User: The target is the dihydrolipoyllysine-residue acetyltransferase component of the acetoin cleaving system, and the binder is a nanobody.

Target sequence: MQSFDSDGVRIAYIDVAPQGGSGDPILLIHGFASNHAVNWVNTLWVRTLAQAGYRVIALDNRGHGESEKLYDPALYSSEAMAGDAVRLLDHLGIARADVMGYSMGGRITAHLALDHRDRLRSALIGGLGMHLVEGRGLPAGIAEALEAPAGTPAPNPTAAAFRTFAEQTRSDLRALAACMRGSRQTLSRGEIAQIELPVLVTVGTLDTVAGSGPQLAALMPNARALEIPGRDHSTAVGAREHREGVLAFLAARP

Starting design: QVQLVESGGGLVQPGGSLRLSCAASGFTLSDYAMGWFRQDPGKEREFVAALWGKGGGTAYADSVKGRFTISRDNAKNTLYLQMNNPKPEDTAVYYCARLLFVNWKNAGKDADYWGQGTQVTVSS

Predicted structure:
């Protein structure tokens, strides 16, 4: 596990060599309350992509995993977190990479594709569809549930599940609460339409959090959607059909 | 193993109707984007209609909008194309396809499995 200074914030990452092939770099950005290991290593993404010949880079977002913990919500804008990714590419000497994010990481990826297009070869937006525009999908109370003392009843089942997940990942609950409060940025339809690089949107067919993947893809001139069969928001990330579809997309990109 | 078998083609008069069926096996049809395509001899295969996933969205080629309807029967694992008011230019071999991606700009490029086709002839 390596780290670098991202404009005063220490960001941890892995950099995994390809098993043959061109070594084209792909950067993986995990979702809320997760980390690079839970989202990308334990789900076989890193192994699958490295075996397919990609150089695989995965960071722990600020406030998560082995990266620095911050407690001011203003430090967790999607733009600030996208900046960490750009500075990681700078640190590694990578001019352009494919970038894939899941859930919160998908939102960060969309902001990268809009604001830092010259650094992306393609964008893969997972576990996030039309709610990127509409701002729906997660109920209120998640930050409050993370801040609450252990044993406090959560205000809804989704908040309870995120509290349990955050504990299972051994996360700093106060840092995650700040992240949940600060990382709320949506993109307008007009902003989404400006994303002209190749995009794949991936959403499980049973996912009630993401909103429609196909509808989000329809807003962009060079985008496709992958519907992941029989998977909800939590189970789609590791689905075999998700990995196979992403590999097919990457192989076909210009 | 994935199979798609089209049926229901034949001769139809202009202004009539015809329903094509595509029986799917080896996968749950409602979990995937599906499409109908058609091809005249010596020409490229062209998009007709698509239906995606559990969300149930549809798209149609401009040439068939308002006349053709794509649908599915999940209990029978079967995709349909209802062809109302067909025209002589609708004469083609019609193919059912499973789509790896939903792609409004070039849906046929993203098909991973194809049926063998069924002929539709609209009398002139």
């Amino acid at each position: 596990m390596q780290s670098f200074d991202s404009d005063g914030v220490r960001i941890a990452y892995i950099d995994v060599a390809p098993q043959g092939g061109s070594g084209d770099p792909i950067l993986l950005i995990h979702g809320f309350a997760s980390n690079h290991a839970v989202n990308w290593v334990n789900t076989l993404w890193v192994r699958t992509l490295a075996q397919a010949g990609y150089r695989v880079i995965a960071l722990d977002n600020r406030g998560h995993g082995e990266s620095e913990k911050l407690y001011d919500p203003a430090l967790y804008s999607s733009e600030a977190m996208a900046g960490d990714a750009v500075r990681l590419l700078d640190h590694l000497g990578i001019a352009r990479a494919d970038v894939m994010g899941y859930s919160m990481g998908g939102r960060i990826t969309a902001h990268l594709a809009l604001d830092h297009r010259d650094r992306l070869r393609s964008a893969l937006i997972g576990g996030l569809g039309m709610h990127l525009v509409e701002g729906r999908g997660l109920p209120a109370g998640i930050a409050e549930a993370l801040e609450a003392p252990a044993g406090t009843p959560a205000p809804n089942p989704t908040a309870a599940a995120f509290r349990t997940f955050a504990e299972q990942t051994r996360s700093d609950l106060r840092a995650l609460a700040a992240c949940m409060r600060g990382s709320r940025q949506t993109l307008s339809r007009g902003e989404i339409a400006q994303i002209e690089l190749p995009v794949l949107v991936t959403v499980g067919t049973l996912d009630t959090v993401a909103g429609s993947g196909p509808q989000l893809a329809a807003l962009m001139p060079n985008a496709r959607a992958l519907e992941i069969p029989g998977r909800d928001h939590s189970t789609a990330v590791g689905a075999r059909e998700h990995r196979e579809g992403v590999l097919a997309f990457l192989a076909a990109r210009p | 193993q994935v199979q798609l078998v089209e049926s229901g083609g034949g001769l139809v008069q202009p202004g009539g109707s015809l329903r094509l069926s595509c029986a799917a096996s080896g996968f749950t049809l409602s979990d995937y984007a599906m499409g109908w395509f058609r091809q005249d001899p010596g020409k490229e295969r062209e998009f007709v209609a698509a239906l995606w996933g559990k969300g149930g969205g549809t798209a149609y080629a401009d040439s068939v909008k308002g006349r053709f309807t794509i649908s599915r029967d999940n209990a029978k694992n079967t995709l349909y194309l209802q062809m109302n008011n067909p025209k002589p230019e609708d004469t083609a071999v019609y193919y059912c396809a499973r789509l790896l991606f939903v792609n409004w700009k070039n849906a046929g490029k993203d098909a991973d499995y194809w049926g063998q086709g069924t002929q539709v002839t609209v009398s002139s």

How does the starting design sit?

Advisor: All structures and binding outcomes here are predictions, not measurements. Numbering is sequential along each chain, not an antibody scheme.

The binder's CDR3 lies along the target strand A223 to E227. F101 nestles among target L200, R224, A225, L226, G245 and F249, V102 makes a backbone hydrogen bond with A225, W104 rests on helical P214 and A218, and D110 forms a salt bridge with R224. CDR2 reaches target E227 and L206, while CDR1 leans on P229. This design is the initial reference.

User: What does Y32W+G53K+N103Y do?

Advisor: It is predicted to destabilize the complex severely. In the reference, CDR1's Y32 touches target P229, the G53 backbone in CDR2 hydrogen-bonds to E227, and CDR3's N103 lies against R224. All three side chains grow, which may crowd the interface, but the variant has no reliable pose and no single mutation can be blamed.

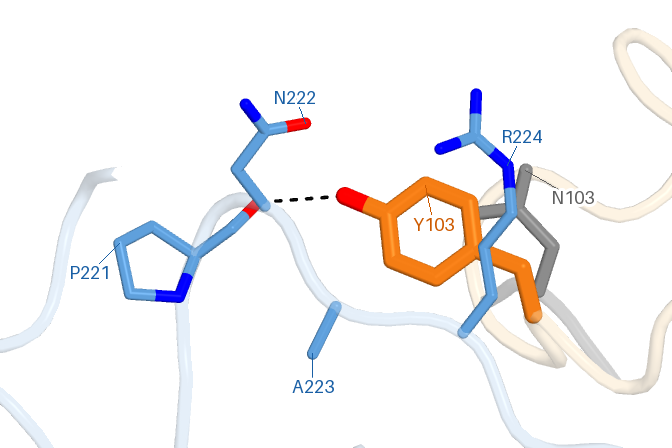
N103Y beside target P221 to R224, with the old side chain gray, the new one orange and target residues blue. The close-ups each come from a single predicted structure, whose polar contacts are dashed; some don't hold up in repeat predictions, and the text doesn't count them.

User: And L100Y+F101I+V102I, all in CDR3?

Advisor: Computed binding drops sharply. L100 originally grazes target A225, L226 and A248, F101 fills its largely nonpolar pocket, and V102 touches P214. The replacements keep much of the hydrophobic character, yet no dependable pose emerges, so shape may matter as well.

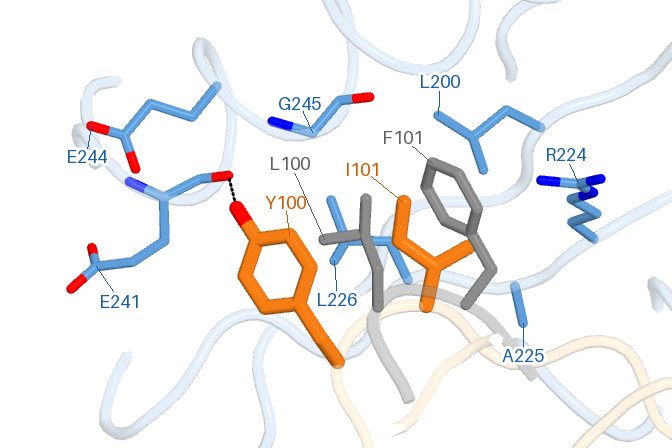
F101I and L100Y near target L200, R224, A225, L226 and G245.

User: How about Y32L+L100R+F101E?

Advisor: The calculation strongly disfavors it and cannot place the binder with confidence. The mutations remove the rings that meet target P229 and the L200 pocket, and add charge at the pocket's edge. Burying a glutamate where F101 sits is probably costly, though this variant does not isolate it.

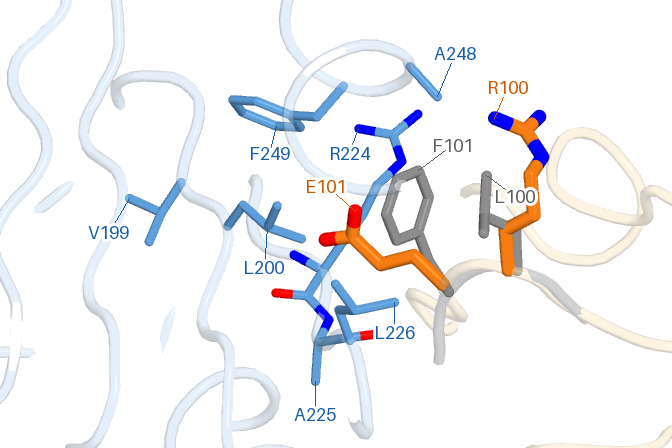
F101E and L100R, laid onto the earlier design's pose, near target L200, L226, A248 and F249.

User: What happens with K54R+K105R+A107P?

Advisor: This variant is predicted to bind better and becomes the reference. In CDR2, K54 touches target L206, whereas R54 also reaches T205. In CDR3, R105 keeps the lysine's contact with target P221 and adds a hydrogen bond to its backbone, a job suited to arginine's guanidinium group. Position 107 has no lasting target contact either way, though proline might stiffen the loop. The credit belongs to the set.

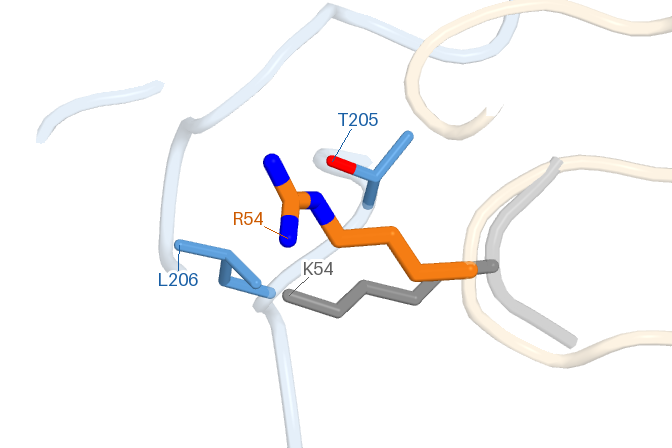
K54R beside target T205 and L206.

User: What about A33H in CDR1?

Advisor: It is expected to reduce affinity. A33 only brushes target E227, and histidine presses against it. Meanwhile G53 loses its hydrogen bond to E227, Y32 leaves P229 and R54 leaves L206. The larger ring seems to displace its neighbors.

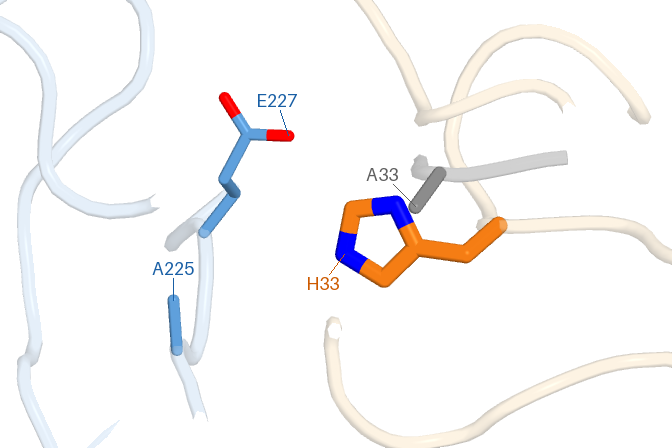
A33H near target A225 and E227.

User: And D31F+G53H+F101M?

Advisor: Computed binding falls a long way. CDR1's D31 normally rests on target P229, G53 bonds to E227 and F101 occupies the pocket. The variant adds rings at the first two positions and puts a flexible chain at the third. Without a trustworthy pose, their effects cannot be separated.

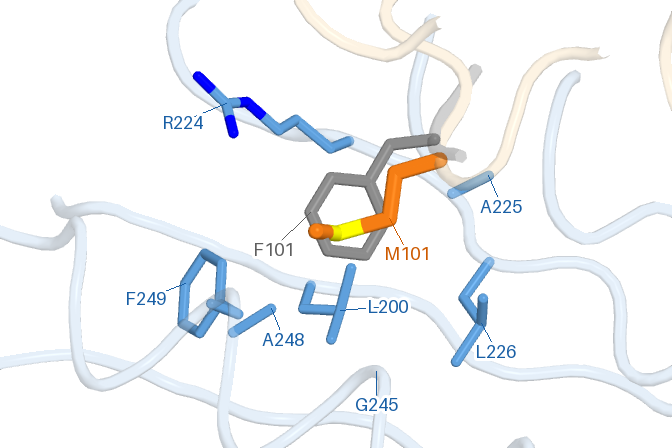
F101M among target L200, L226, G245 and F249.

User: What does G53F+V102F+W104F give?

Advisor: It is predicted to bind much worse. F53 keeps the backbone bond to target E227 and touches T205, but R54 loses both T205 and L206. F102 retains valine's contacts with P214 and A225. F104 still meets P214 and A218, but loses A217 and, lacking the indole NH, tryptophan's hydrogen bond to the P214 backbone. Any of these losses may contribute.

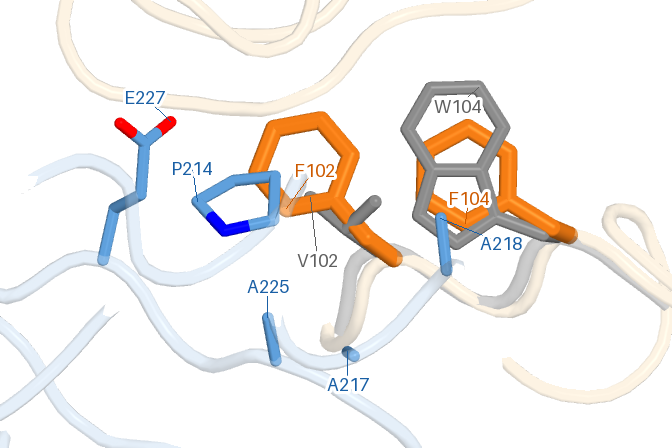
V102F and W104F near target P214, A217, A218 and A225.

User: What if position 54 reverts, with R54K?

Advisor: Computed binding is essentially unchanged, so the reference keeps R54. Lysine only skims target T205, where arginine lies against T205 and L206, and R105 moves its hydrogen bond from the backbone of P221 to that of A218. This suggests the earlier gain owes more to K105R, A107P or both.

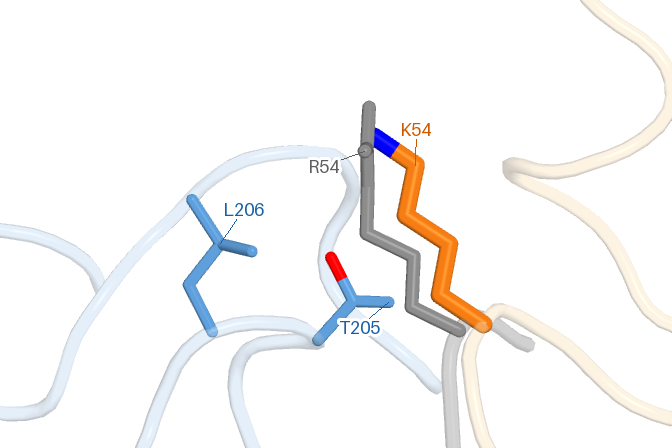
R54K beside target T205 and L206.

User: And G53F alone?

Advisor: The calculation disfavors it. The backbone bond to target E227 survives and the ring gains T205, but R54 comes off T205 and L206, and Y32 off P229. As with A33H, added bulk here appears to cost neighboring contacts. The triple variant fares worse still, implying that V102F, W104F or both add to the damage.

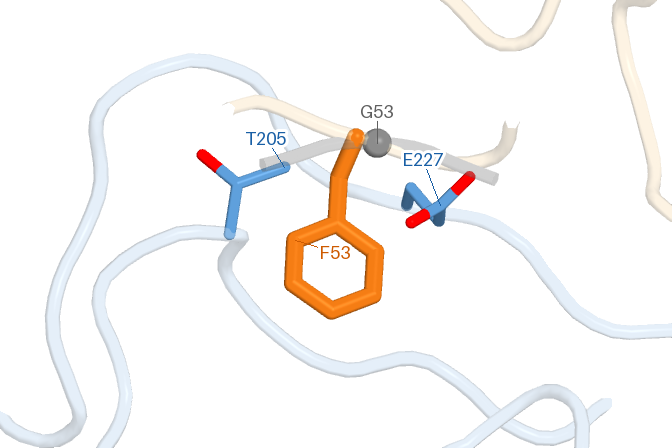
G53F near target T205 and E227.

User: How does L100R fare by itself?

Advisor: It is predicted to bind about equally well and is not carried forward. Leucine lightly touches target A225, L226 and A248, while arginine settles against A248, and W104 loses its packing against P214 and A217. Position 100 seems peripheral enough to accept a charge, so Y32L and F101E are likelier causes of the earlier loss.

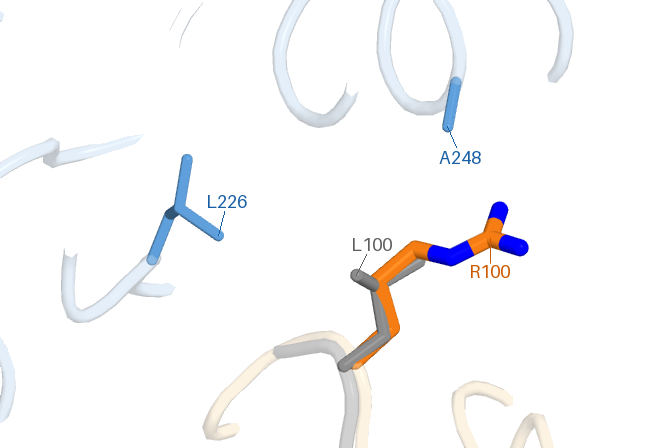
L100R beside target L226 and A248.

User: What about F101N?

Advisor: It is expected to reduce affinity drastically, and no credible pose remains. Phenylalanine spans target L200, L226, G245 and F249, a surface that a short polar amide probably cannot fill or complement. Because this mutation acts alone, it points to F101 as an anchor.

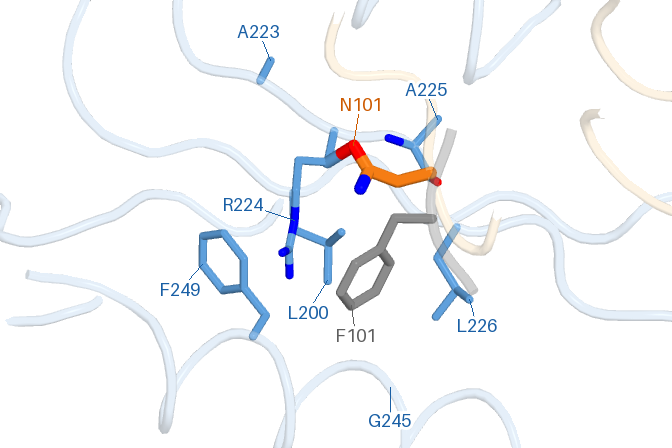
F101N among target L200, L226, G245 and F249.

User: And L100T+F101L+R105W?

Advisor: This combination is predicted to destabilize the complex greatly, leaving its pose uncertain. Threonine shortens the side chain near target A248, leucine replaces the pocket's aromatic ring, and tryptophan removes the guanidinium that bonds to P221. The result fits a need for F101, although the other mutations could contribute.

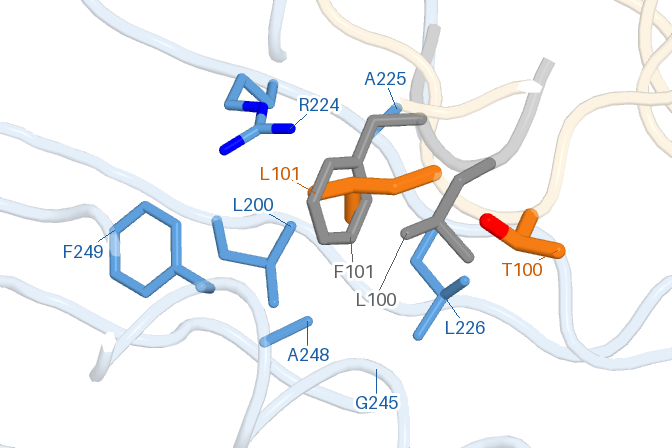
F101L and L100T near target L200, L226, A248 and F249.

User: What does G56S do in CDR2?

Advisor: Computed binding goes up, and this variant becomes the reference. G56 has no persistent target contact, whereas serine hydrogen-bonds to target E227, and V102 now touches E227 too. R54 loses L206, W104 loses A217 and R105 loses its bond to P221, but the balance is favorable. A small hydroxyl plausibly satisfies the carboxylate without crowding it.

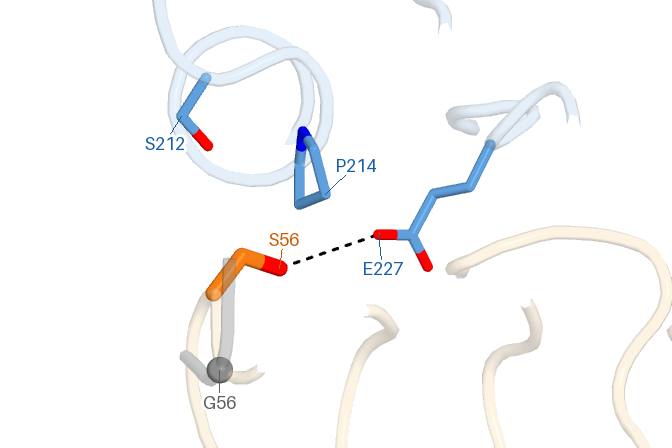
G56S near target S212, P214 and E227.

User: How about D31E+V102E+R105N?

Advisor: It is predicted to bind far worse. E31 stays on target P229 but lacks the hydrogen bond D31 makes to T205 in the reference. E102 keeps the backbone bond with A225 but brings a negative charge close to E227. N105 hardly reaches M220 and P221, whereas arginine rests on P221 and bonds to the A218 backbone. Y32 also loses P229, and W104 its bond to P214. Charge repulsion is a plausible cause, but is not isolated.

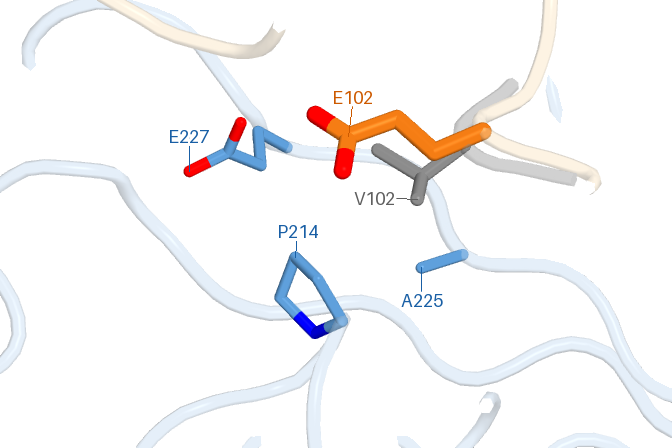
V102E near target P214, A225 and E227.

User: And D110N in CDR3?

Advisor: The calculation heavily disfavors it and yields no convincing pose. D110 lies against target R224 and forms a salt bridge with it. Asparagine is similar in size but neutral, so the charge is probably what matters.

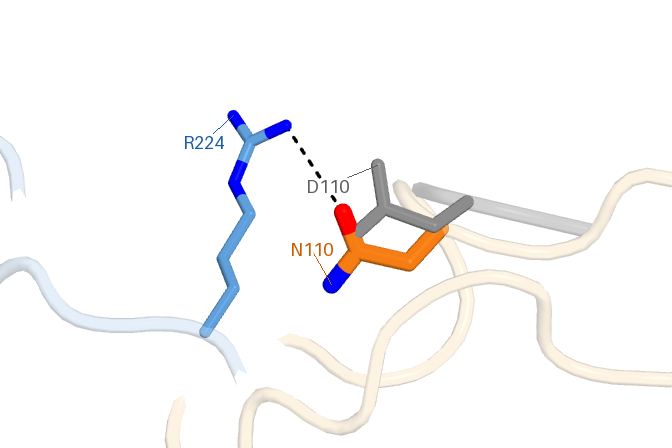
D110N beside target R224.

User: Which design is best overall?

Advisor: The one carrying K54R+G56S+K105R+A107P. It is predicted to bind far better than the start, with moderate confidence in its modelled interface.

Final design: QVQLVESGGGLVQPGGSLRLSCAASGFTLSDYAMGWFRQDPGKEREFVAALWGRGSGTAYADSVKGRFTISRDNAKNTLYLQMNNPKPEDTAVYYCARLLFVNWRNPGKDADYWGQGTQVTVSS

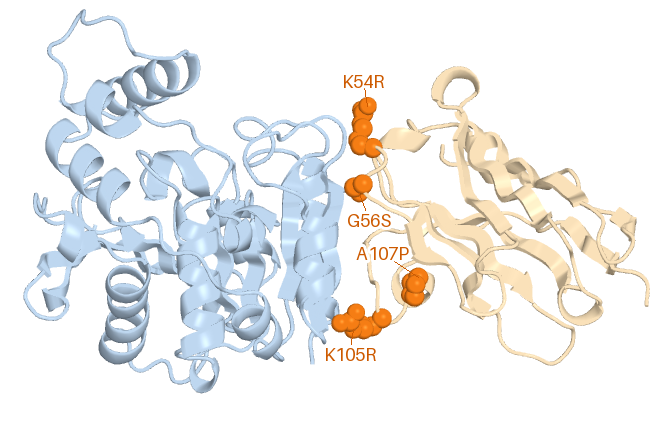
The final complex, with the target pale blue, the binder pale orange and side chains that differ from the start as orange spheres.

User: What does this target want from a binder?

Advisor: The predictions favor a CDR3 held along the target's A223 to E227 strand, with phenylalanine at binder position 101 in the L200, L226 and F249 pocket, and aspartate at 110 paired with R224. Single mutations support both. With less direct evidence, they favor a compact nonpolar V102 whose backbone pairs with A225, W104 against the helix at P214, and R105 donating a hydrogen bond to the target backbone near A218 and P221, alongside P107.

Around target E227, they favor small binder residues: A33, G53 and a hydrogen-bonding S56. Position 54 accepts lysine or arginine, and 100 accepts leucine or arginine. The calculations argue against replacing F101, neutralizing D110, adding bulk at 33 or 53 and, more tentatively, placing an acid at 102 next to E227.